# Nanobody design against a bacterial four helix bundle protein

Target sequence: MNQQQNPKESDWKQFRKMVPGLRERYLEETIPYIQDVLNDKNRTPTQRFWDTYKKMEKTGRILEDCLDGHSRSKMEMYMSLMFRYGLLKDEDLKHFSEELQDNLQRIRGFWER

Starting nanobody, numbered sequentially rather than by an antibody scheme: QVQLVETGGGLVQAGGSLRLSCAASGRTFSDYAVAWFRQAPGTEREFVALILSNGKTNYADSVKGRFVISRDNDKNMAYLQMNSLKSEDTAIYYCGAVDPLPGLRLGYGDDYDYWGQGTQVTVSS

Modelled complex:
Amino acid sequence: MNQQQNPKESDWKQFRKMVPGLRERYLEETIPYIQDVLNDKNRTPTQRFWDTYKKMEKTGRILEDCLDGHSRSKMEMYMSLMFRYGLLKDEDLKHFSEELQDNLQRIRGFWER
Amino acid sequence: QVQLVETGGGLVQAGGSLRLSCAASGRTFSDYAVAWFRQAPGTEREFVALILSNGKTNYADSVKGRFVISRDNDKNMAYLQMNSLKSEDTAIYYCGAVDPLPGLRLGYGDDYDYWGQGTQVTVSS
Repeated sequence: MNQQQNPKESDWKQFRKMVPGLRERYLEETIPYIQDVLNDKNRTPTQRFWDTYKKMEKTGRILEDCLDGHSRSKMEMYMSLMFRYGLLKDEDLKHFSEELQDNLQRIRGFWER
Repeated sequence: QVQLVETGGGLVQAGGSLRLSCAASGRTFSDYAVAWFRQAPGTEREFVALILSNGKTNYADSVKGRFVISRDNDKNMAYLQMNSLKSEDTAIYYCGAVDPLPGLRLGYGDDYDYWGQGTQVTVSS
């Protein structure tokens, strides 16, 4: 049962502080893969263009899904989604309260594959 | 553009075996991750197994030890060997493929860009 208690103020402040860095790290990790597609000479020019477009569009959708509309009451939902897509990693959780870490591990366990 | 076609479905008795095939056309998909999902009536599409381009595999707990996913990149094929079949394995089986981004866990259907039309597997007791 979740009594719909907002996250601790310190966790919310930490989350907001981290988000710009998480976005930039994700893009830094993803852009080289997009560049590899664009430069892949085993693909035709048509394939290189549309494959690159698709990867960029998918990346953009992931960023929107994870980062648009943050609120304190939805923070854990967004963090769970960010784990799914790789924006948030296990080492990032160490900056949050143990309560939040436990809650996210419980939620994460239902979707871990 | 990748086009996927599943074959090998059918009716089989519990305890039996069946091998599904996923044929890709339109381009080679040796760089793609390939997965099987299944869907029984009234349920969500469920992850079954995946194989990465480098040959690494992952399985749903419900099929681990009974199902084996494999691929043959030269033939543009992926396979799902299903052994020790149970009635709960009855479903439409779909082959999916994606050229993955880093960090994707690939256990969810919306991670995949291409899908076949599915092949029915029915396990009778």

All structures and binding outcomes here are computed predictions, with no measurements behind them.

## Round 1: D110→E

D110→E, in the binder's CDR3, leaves the predicted stability of the complex about unchanged. The starting design has no reliable docking position, whereas the variant is modelled with E110 forming a salt bridge to target R84. Glutamate's extra methylene may help it reach, but this brings no overall gain, so the starting sequence remains the working design.

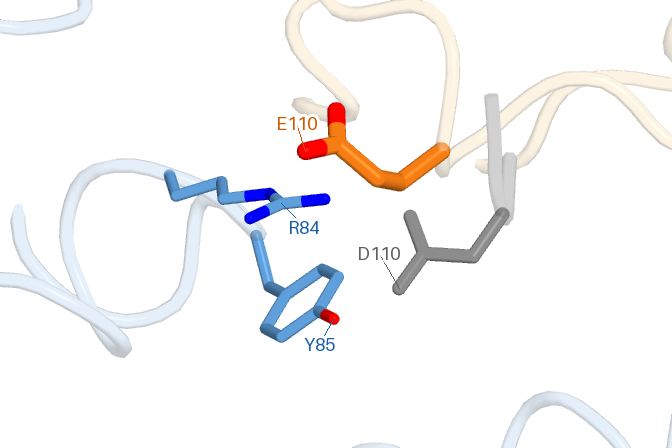
D110→E beside target R84 and Y85, with the old side chain in gray, the new one in orange and target residues in blue. Dashes in these pictures mark polar contacts in a single prediction; some don't hold up in repeat predictions, and the text doesn't count them.

## Round 2: L101→T

Predicted affinity following L101→T turns out lower. This CDR3 replacement trades leucine for a shorter, polar, β-branched side chain. Neither version docks convincingly, so the loss cannot be traced to a contact. L101 stays.

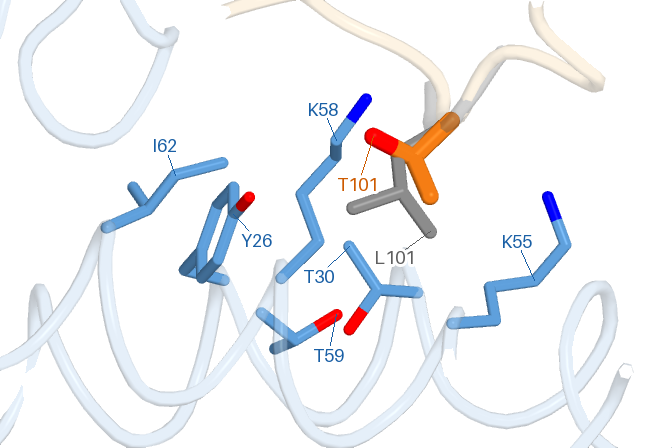
L101→T with target Y26, T30, K55, K58, T59 and I62.

## Round 3: R27→E/L104→F

The model suggests that R27→E/L104→F leaves affinity lower than before. One replacement reverses a charge in CDR1, and the other puts an aromatic ring in CDR3. With no dependable pose and neither tested alone, either could be responsible. Both are dropped.

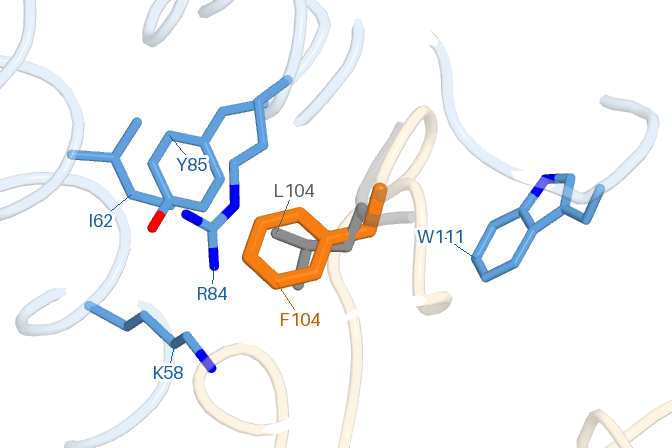
L104→F with target K58, I62, R84, Y85 and W111.

## Round 4: L101→F/G107→A

The binder bearing L101→F/G107→A performs much like the working design in the predictions. Adding a ring and a methyl group to CDR3 still leaves its placement on the target uncertain. The pair is not kept.

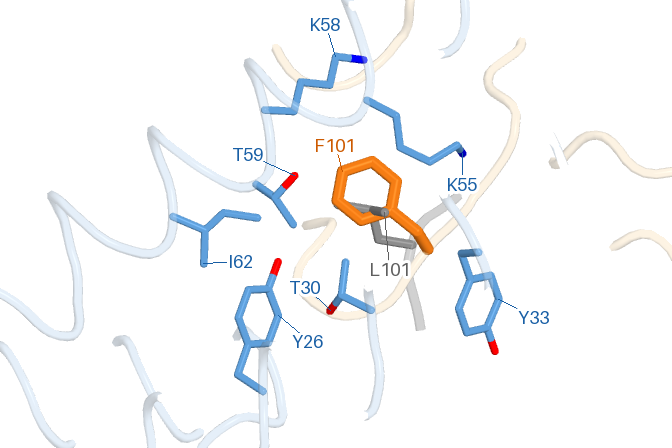
L101→F among target Y26, T30, Y33, K55, K58, T59 and I62.

## Round 5: D113→G

D113→G makes predicted binding weaker. It removes a negative charge from CDR3 and loosens the backbone. Either could matter, but there is no trustworthy pose to tell them apart. D113 is retained.

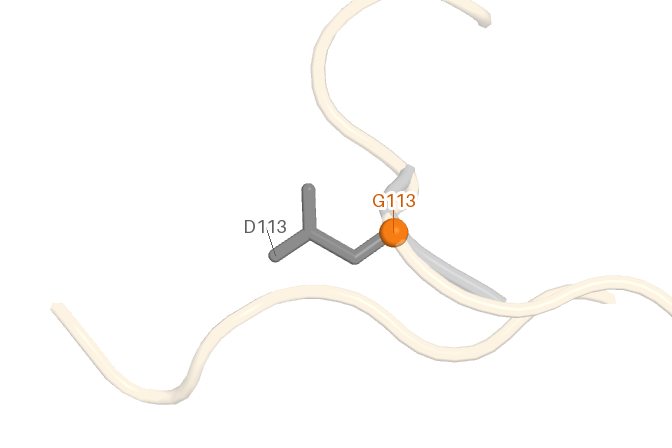
D113→G, with the old binder laid onto the new pose and no target residue close enough to draw.

## Round 6: Y108→G/D110→E

Y108→G/D110→E is predicted to destabilize the complex. Docking is again unresolved. Since D110→E alone is roughly neutral, suspicion falls on the glycine, which may leave CDR3 too flexible or short of useful bulk. The working design is still the starting sequence.

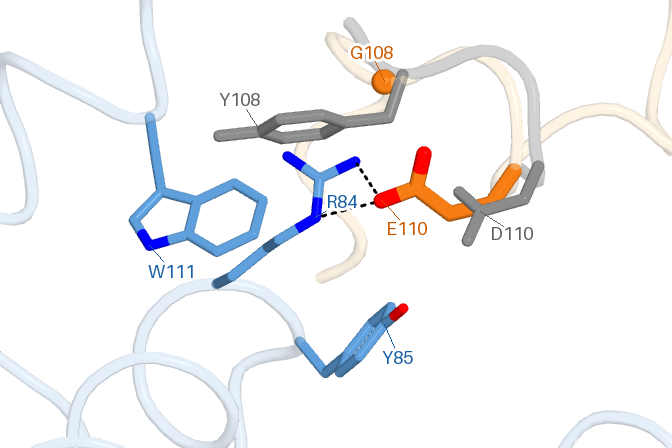
Y108→G/D110→E near target R84, Y85 and W111.

## Round 7: R105→N/Y108→I

Computed affinity following R105→N/Y108→I comes out higher. The binder now has a well-defined pose, in which N105 rests against target Y85, while I108 makes no consistent contact with the target.

Removing a positive charge may suit a surface rich in lysine and arginine, and isoleucine may change how CDR3 folds. The two replacements arrive together, so neither can take the credit alone. Both enter the working design.

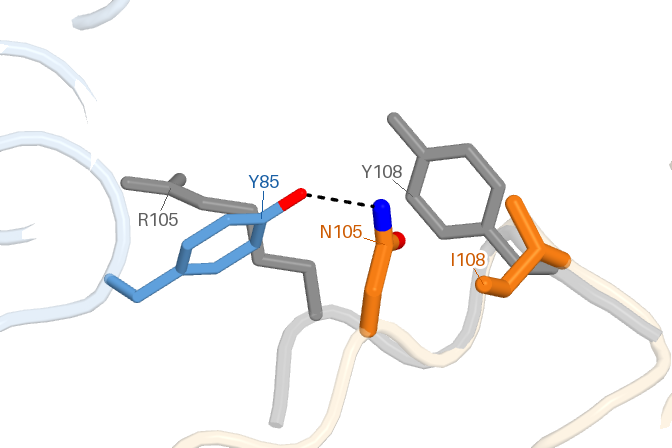
R105→N/Y108→I with target Y85, the old binder laid onto the new pose.

## Round 8: G103→T/Y114→F

The model puts affinity after G103→T/Y114→F far lower than before. In the working design's CDR3, G103 just brushes target Y26, I62, Y85 and L87, and Y114 lightly touches target D51. The variant loses its defined pose.

Threonine may crowd a spot where glycine fits, though the loss of the tyrosine hydroxyl could also contribute. Neither replacement is kept.

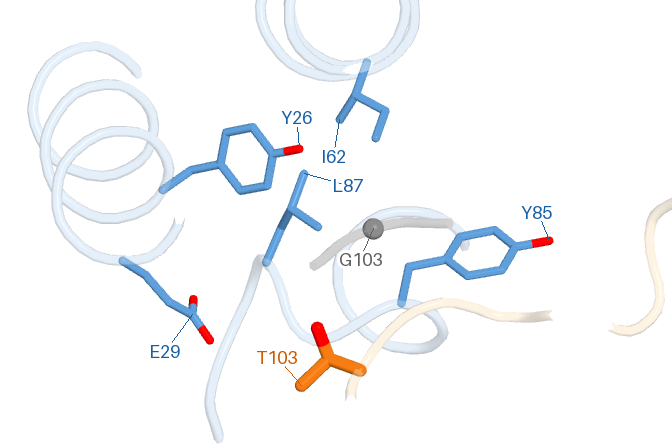
G103→T among target Y26, E29, I62, Y85 and L87, with the variant laid onto the earlier pose.

## Round 9: D99→V/L101→F

The binder bearing D99→V/L101→F falls far short of the working design in predicted binding. Beforehand, D99 in CDR3 forms salt bridges with target R43 and K55, and also packs against K55 and hydrogen-bonds to it through its own backbone. L101 lies against target T30, Y33 and K55. Afterwards, there is no reliable pose.

Valine cannot form either salt bridge, a plausible cause of the loss. Phenylalanine may also fit poorly: its neutral showing in round 4 involves a partner replacement and a binder with no settled pose. Both are discarded.

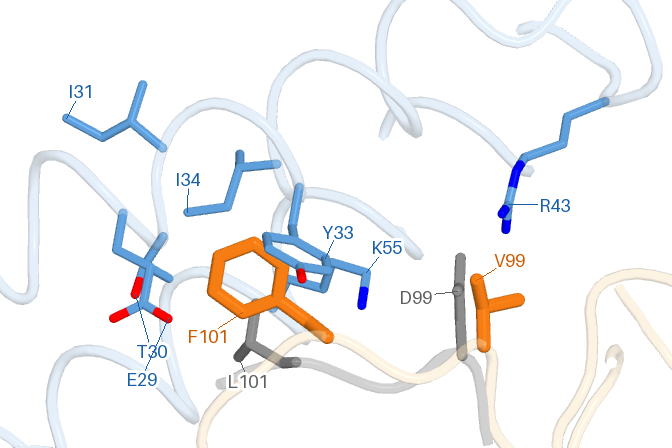
D99→V/L101→F with target T30, Y33, R43, K55 and neighbors, the variant laid onto the earlier pose.

## Round 10: G103→N

G103→N makes computed binding much weaker. The light contacts of G103 with target Y26, I62, Y85 and L87 give way to an uncertain pose, this time from a single replacement. There may be no room for a side chain here, or the loop may need backbone angles that glycine adopts most easily. G103 stays.

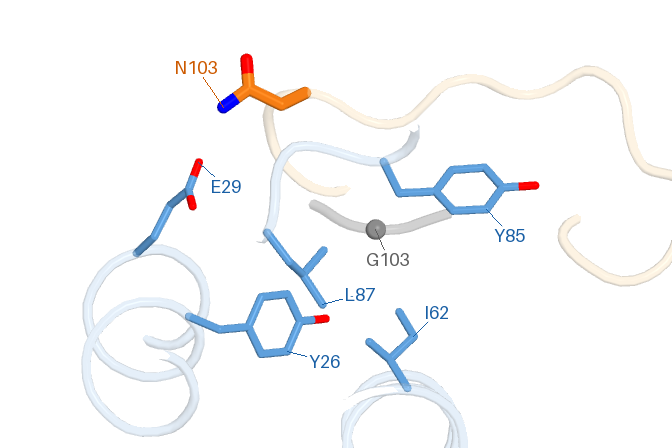
G103→N among target Y26, E29, I62, Y85 and L87, with the variant laid onto the earlier pose.

## Round 11: L101→W

L101→W strongly destabilizes the modelled complex. Leucine packs against target T30, Y33 and K55, but with tryptophan the binder no longer docks convincingly. The rigid double ring is probably too large for the space between these helical residues, and it is not adopted.

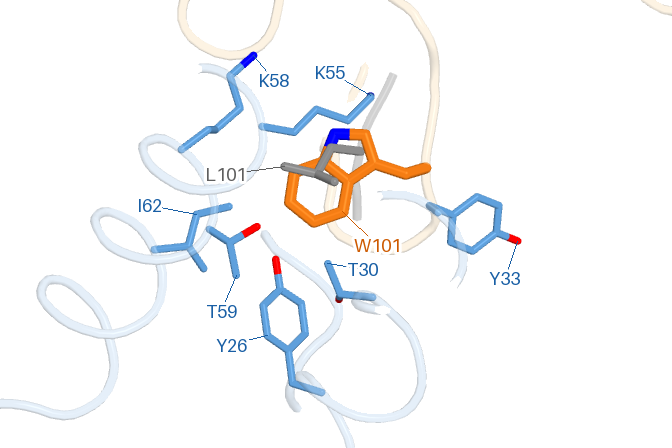
L101→W with target Y26, T30, Y33, K55, K58, T59 and I62.

## Round 12: L101→Q

Predicted affinity following L101→Q turns out higher. Glutamine keeps the packing against target Y33 and K55, exchanges the contact with T30 for one with K58, and adds hydrogen bonds to T59 and the backbone of K55.

The site seems to reward a slender side chain with a polar tip: the methylenes pack while the amide finds partners that leucine cannot use. Threonine, though also polar, may be too short for this job. Q101 joins the working design.

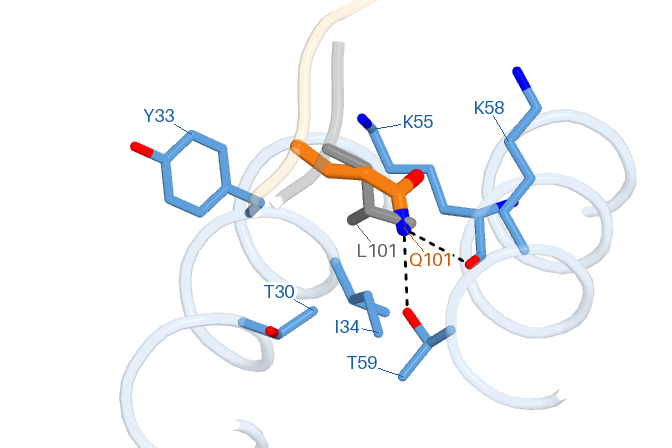
L101→Q among target T30, Y33, I34, K55, K58 and T59.

## Round 13: I108→L

The model suggests that I108→L leaves affinity about where it was. Isoleucine has no persistent target contact here, and leucine only grazes target R84. Elsewhere, binder D111 gains a salt bridge to target R61, without a net benefit. The two isomers appear nearly interchangeable, and I108 is retained.

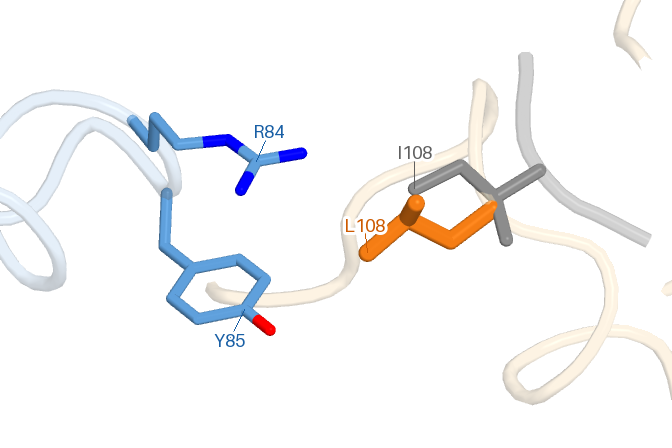
I108→L beside target R84 and Y85.

## Round 14: Y32→L/Q101→L

The binder bearing Y32→L/Q101→L is predicted to perform far worse than the working design. In CDR1, the slight contacts of Y32 with target R43 and D51 disappear. L101 packs against target T30, K55 and K58 but cannot make glutamine's hydrogen bonds, and binder D99 loses its salt bridge to K55.

Undoing round 12 probably explains part of the drop, with the loss of Y32 perhaps adding to it. Both Y32 and Q101 stay.

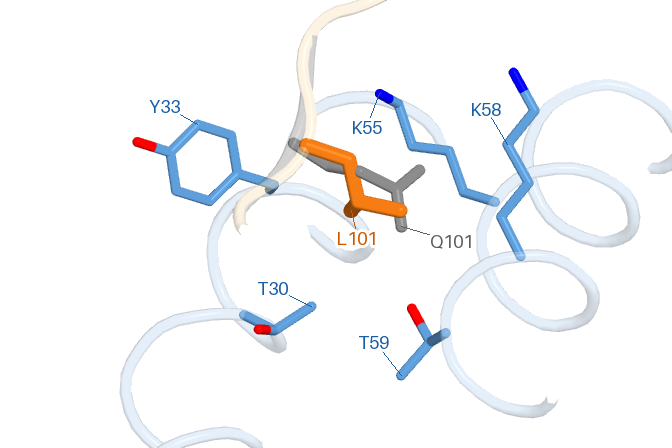
Q101→L with target T30, Y33, K55, K58 and T59.

## Round 15: G103→P

G103→P makes predicted binding much weaker. Glycine sits in glancing contact with target Y26, I62 and Y85, and with proline the pose becomes unreliable. Proline adds bulk and restricts the backbone, so the result fits either explanation offered for asparagine. Even a residue with faint contacts can be hard to replace, and G103 is kept.

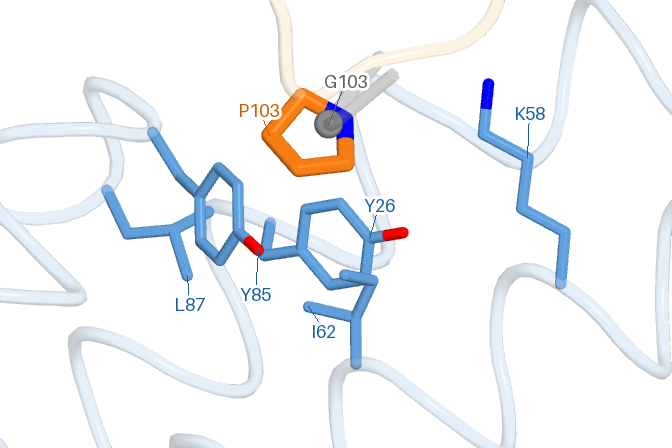
G103→P among target Y26, K58, I62, Y85 and L87.

## Round 16: D31→T

D31→T stabilizes the modelled complex. In CDR1, D31 places a negative charge close to target D40. Threonine removes that pairing and hydrogen-bonds to target R43.

Relief of repulsion and the new bond plausibly outweigh a loss elsewhere, the hydrogen bond from the backbone of binder D111 to target K58. T31 is carried forward.

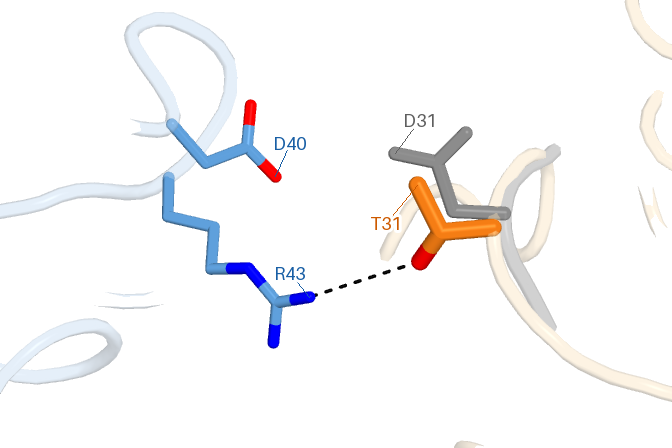
D31→T beside target D40 and R43.

## Round 17: P100→S

Computed affinity following P100→S turns out far lower. Both residues hydrogen-bond to target K55 through their backbone, and binder D111 even regains its bond to target K58, so the contacts do not explain the drop. One possibility is that proline's rigidity holds CDR3 in shape between D99 and Q101. P100 stays.

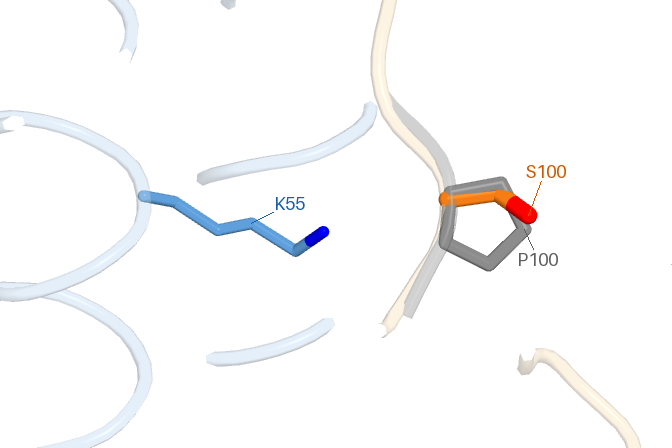
P100→S beside target K55.

## Round 18: G107→R/D110→E

The model suggests that G107→R/D110→E leaves affinity higher than before. Position 107 has no consistent target contact as either glycine or arginine, and position 110 goes from none to a slight touch on target R84.

These contacts hardly account for the gain, which may come from a change in the shape of CDR3. D110→E is neutral alone in round 1, but that is a different background, so the credit stays with the pair. Both are kept.

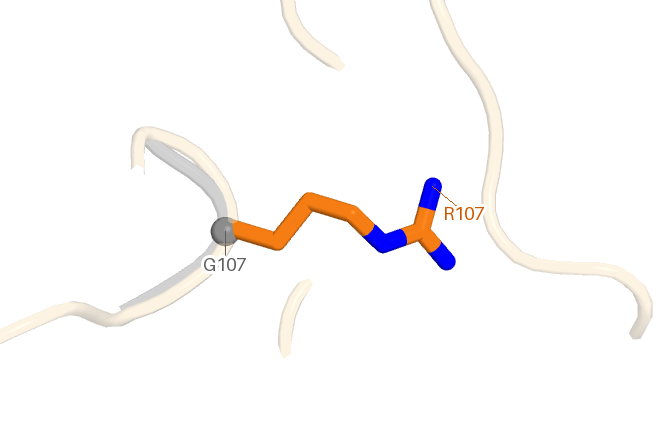
G107→R, with no target residue close enough to draw.

## The resulting design

The best design overall carries D31→T/L101→Q/R105→N/G107→R/Y108→I/D110→E. Its predicted binding is far better than that of the starting nanobody, and its interface is modelled with confidence.

Final sequence: QVQLVETGGGLVQAGGSLRLSCAASGRTFSTYAVAWFRQAPGTEREFVALILSNGKTNYADSVKGRFVISRDNDKNMAYLQMNSLKSEDTAIYYCGAVDPQPGLNLRIGEDYDYWGQGTQVTVSS

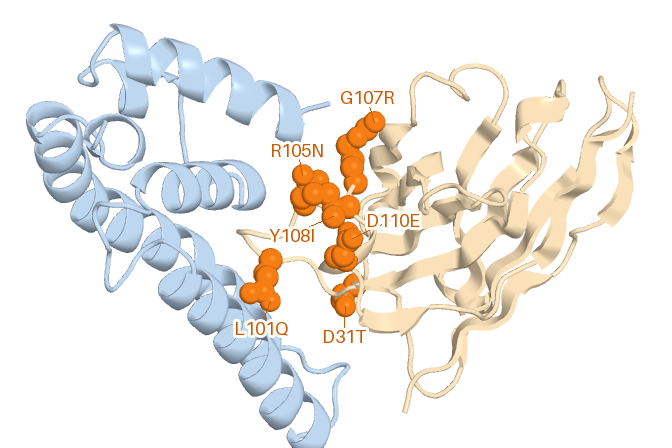
The whole final complex, with the target in pale blue, the binder in pale orange and side chains that differ from the start as orange spheres.

## What this target wants from a binder

The predictions favor a CDR3 that lies against the target's helices, with binder positions 99 to 103 at the heart of the interface. Position 99 suits an acid that pairs with target R43 and K55, and position 100 favors proline. At 101, glutamine does best among the residues tried, packing against target K55 and K58 while hydrogen-bonding to T59 and the K55 backbone. Binder P102, never varied, packs against target Y26, E29, T30 and Y33 and bonds to Y26 through its backbone. Position 103 favors glycine.

Around this core, the final model pairs binder acids with the target's basic residues: D111 with R84, and D113 with K58 while it also packs against K54. Binder I108 now rests on target W111, and an aliphatic side chain seems suitable there. N105 with I108, and R107 with E110, are supported as pairs. In CDR1, neutral threonine is preferred to aspartate at 31, near target D40, and R27 forms a salt bridge with target D51 despite lying close to the like-charged R43.

The predictions argue against adding a side chain at binder position 103, putting tryptophan at 101, or exchanging P100 for serine. They also discourage removing the acid at 113 and, on the evidence of a paired replacement, at 99. Overall, they favor a loop that keeps its shape and offers well-placed acidic and polar groups over one that simply adds hydrophobic bulk.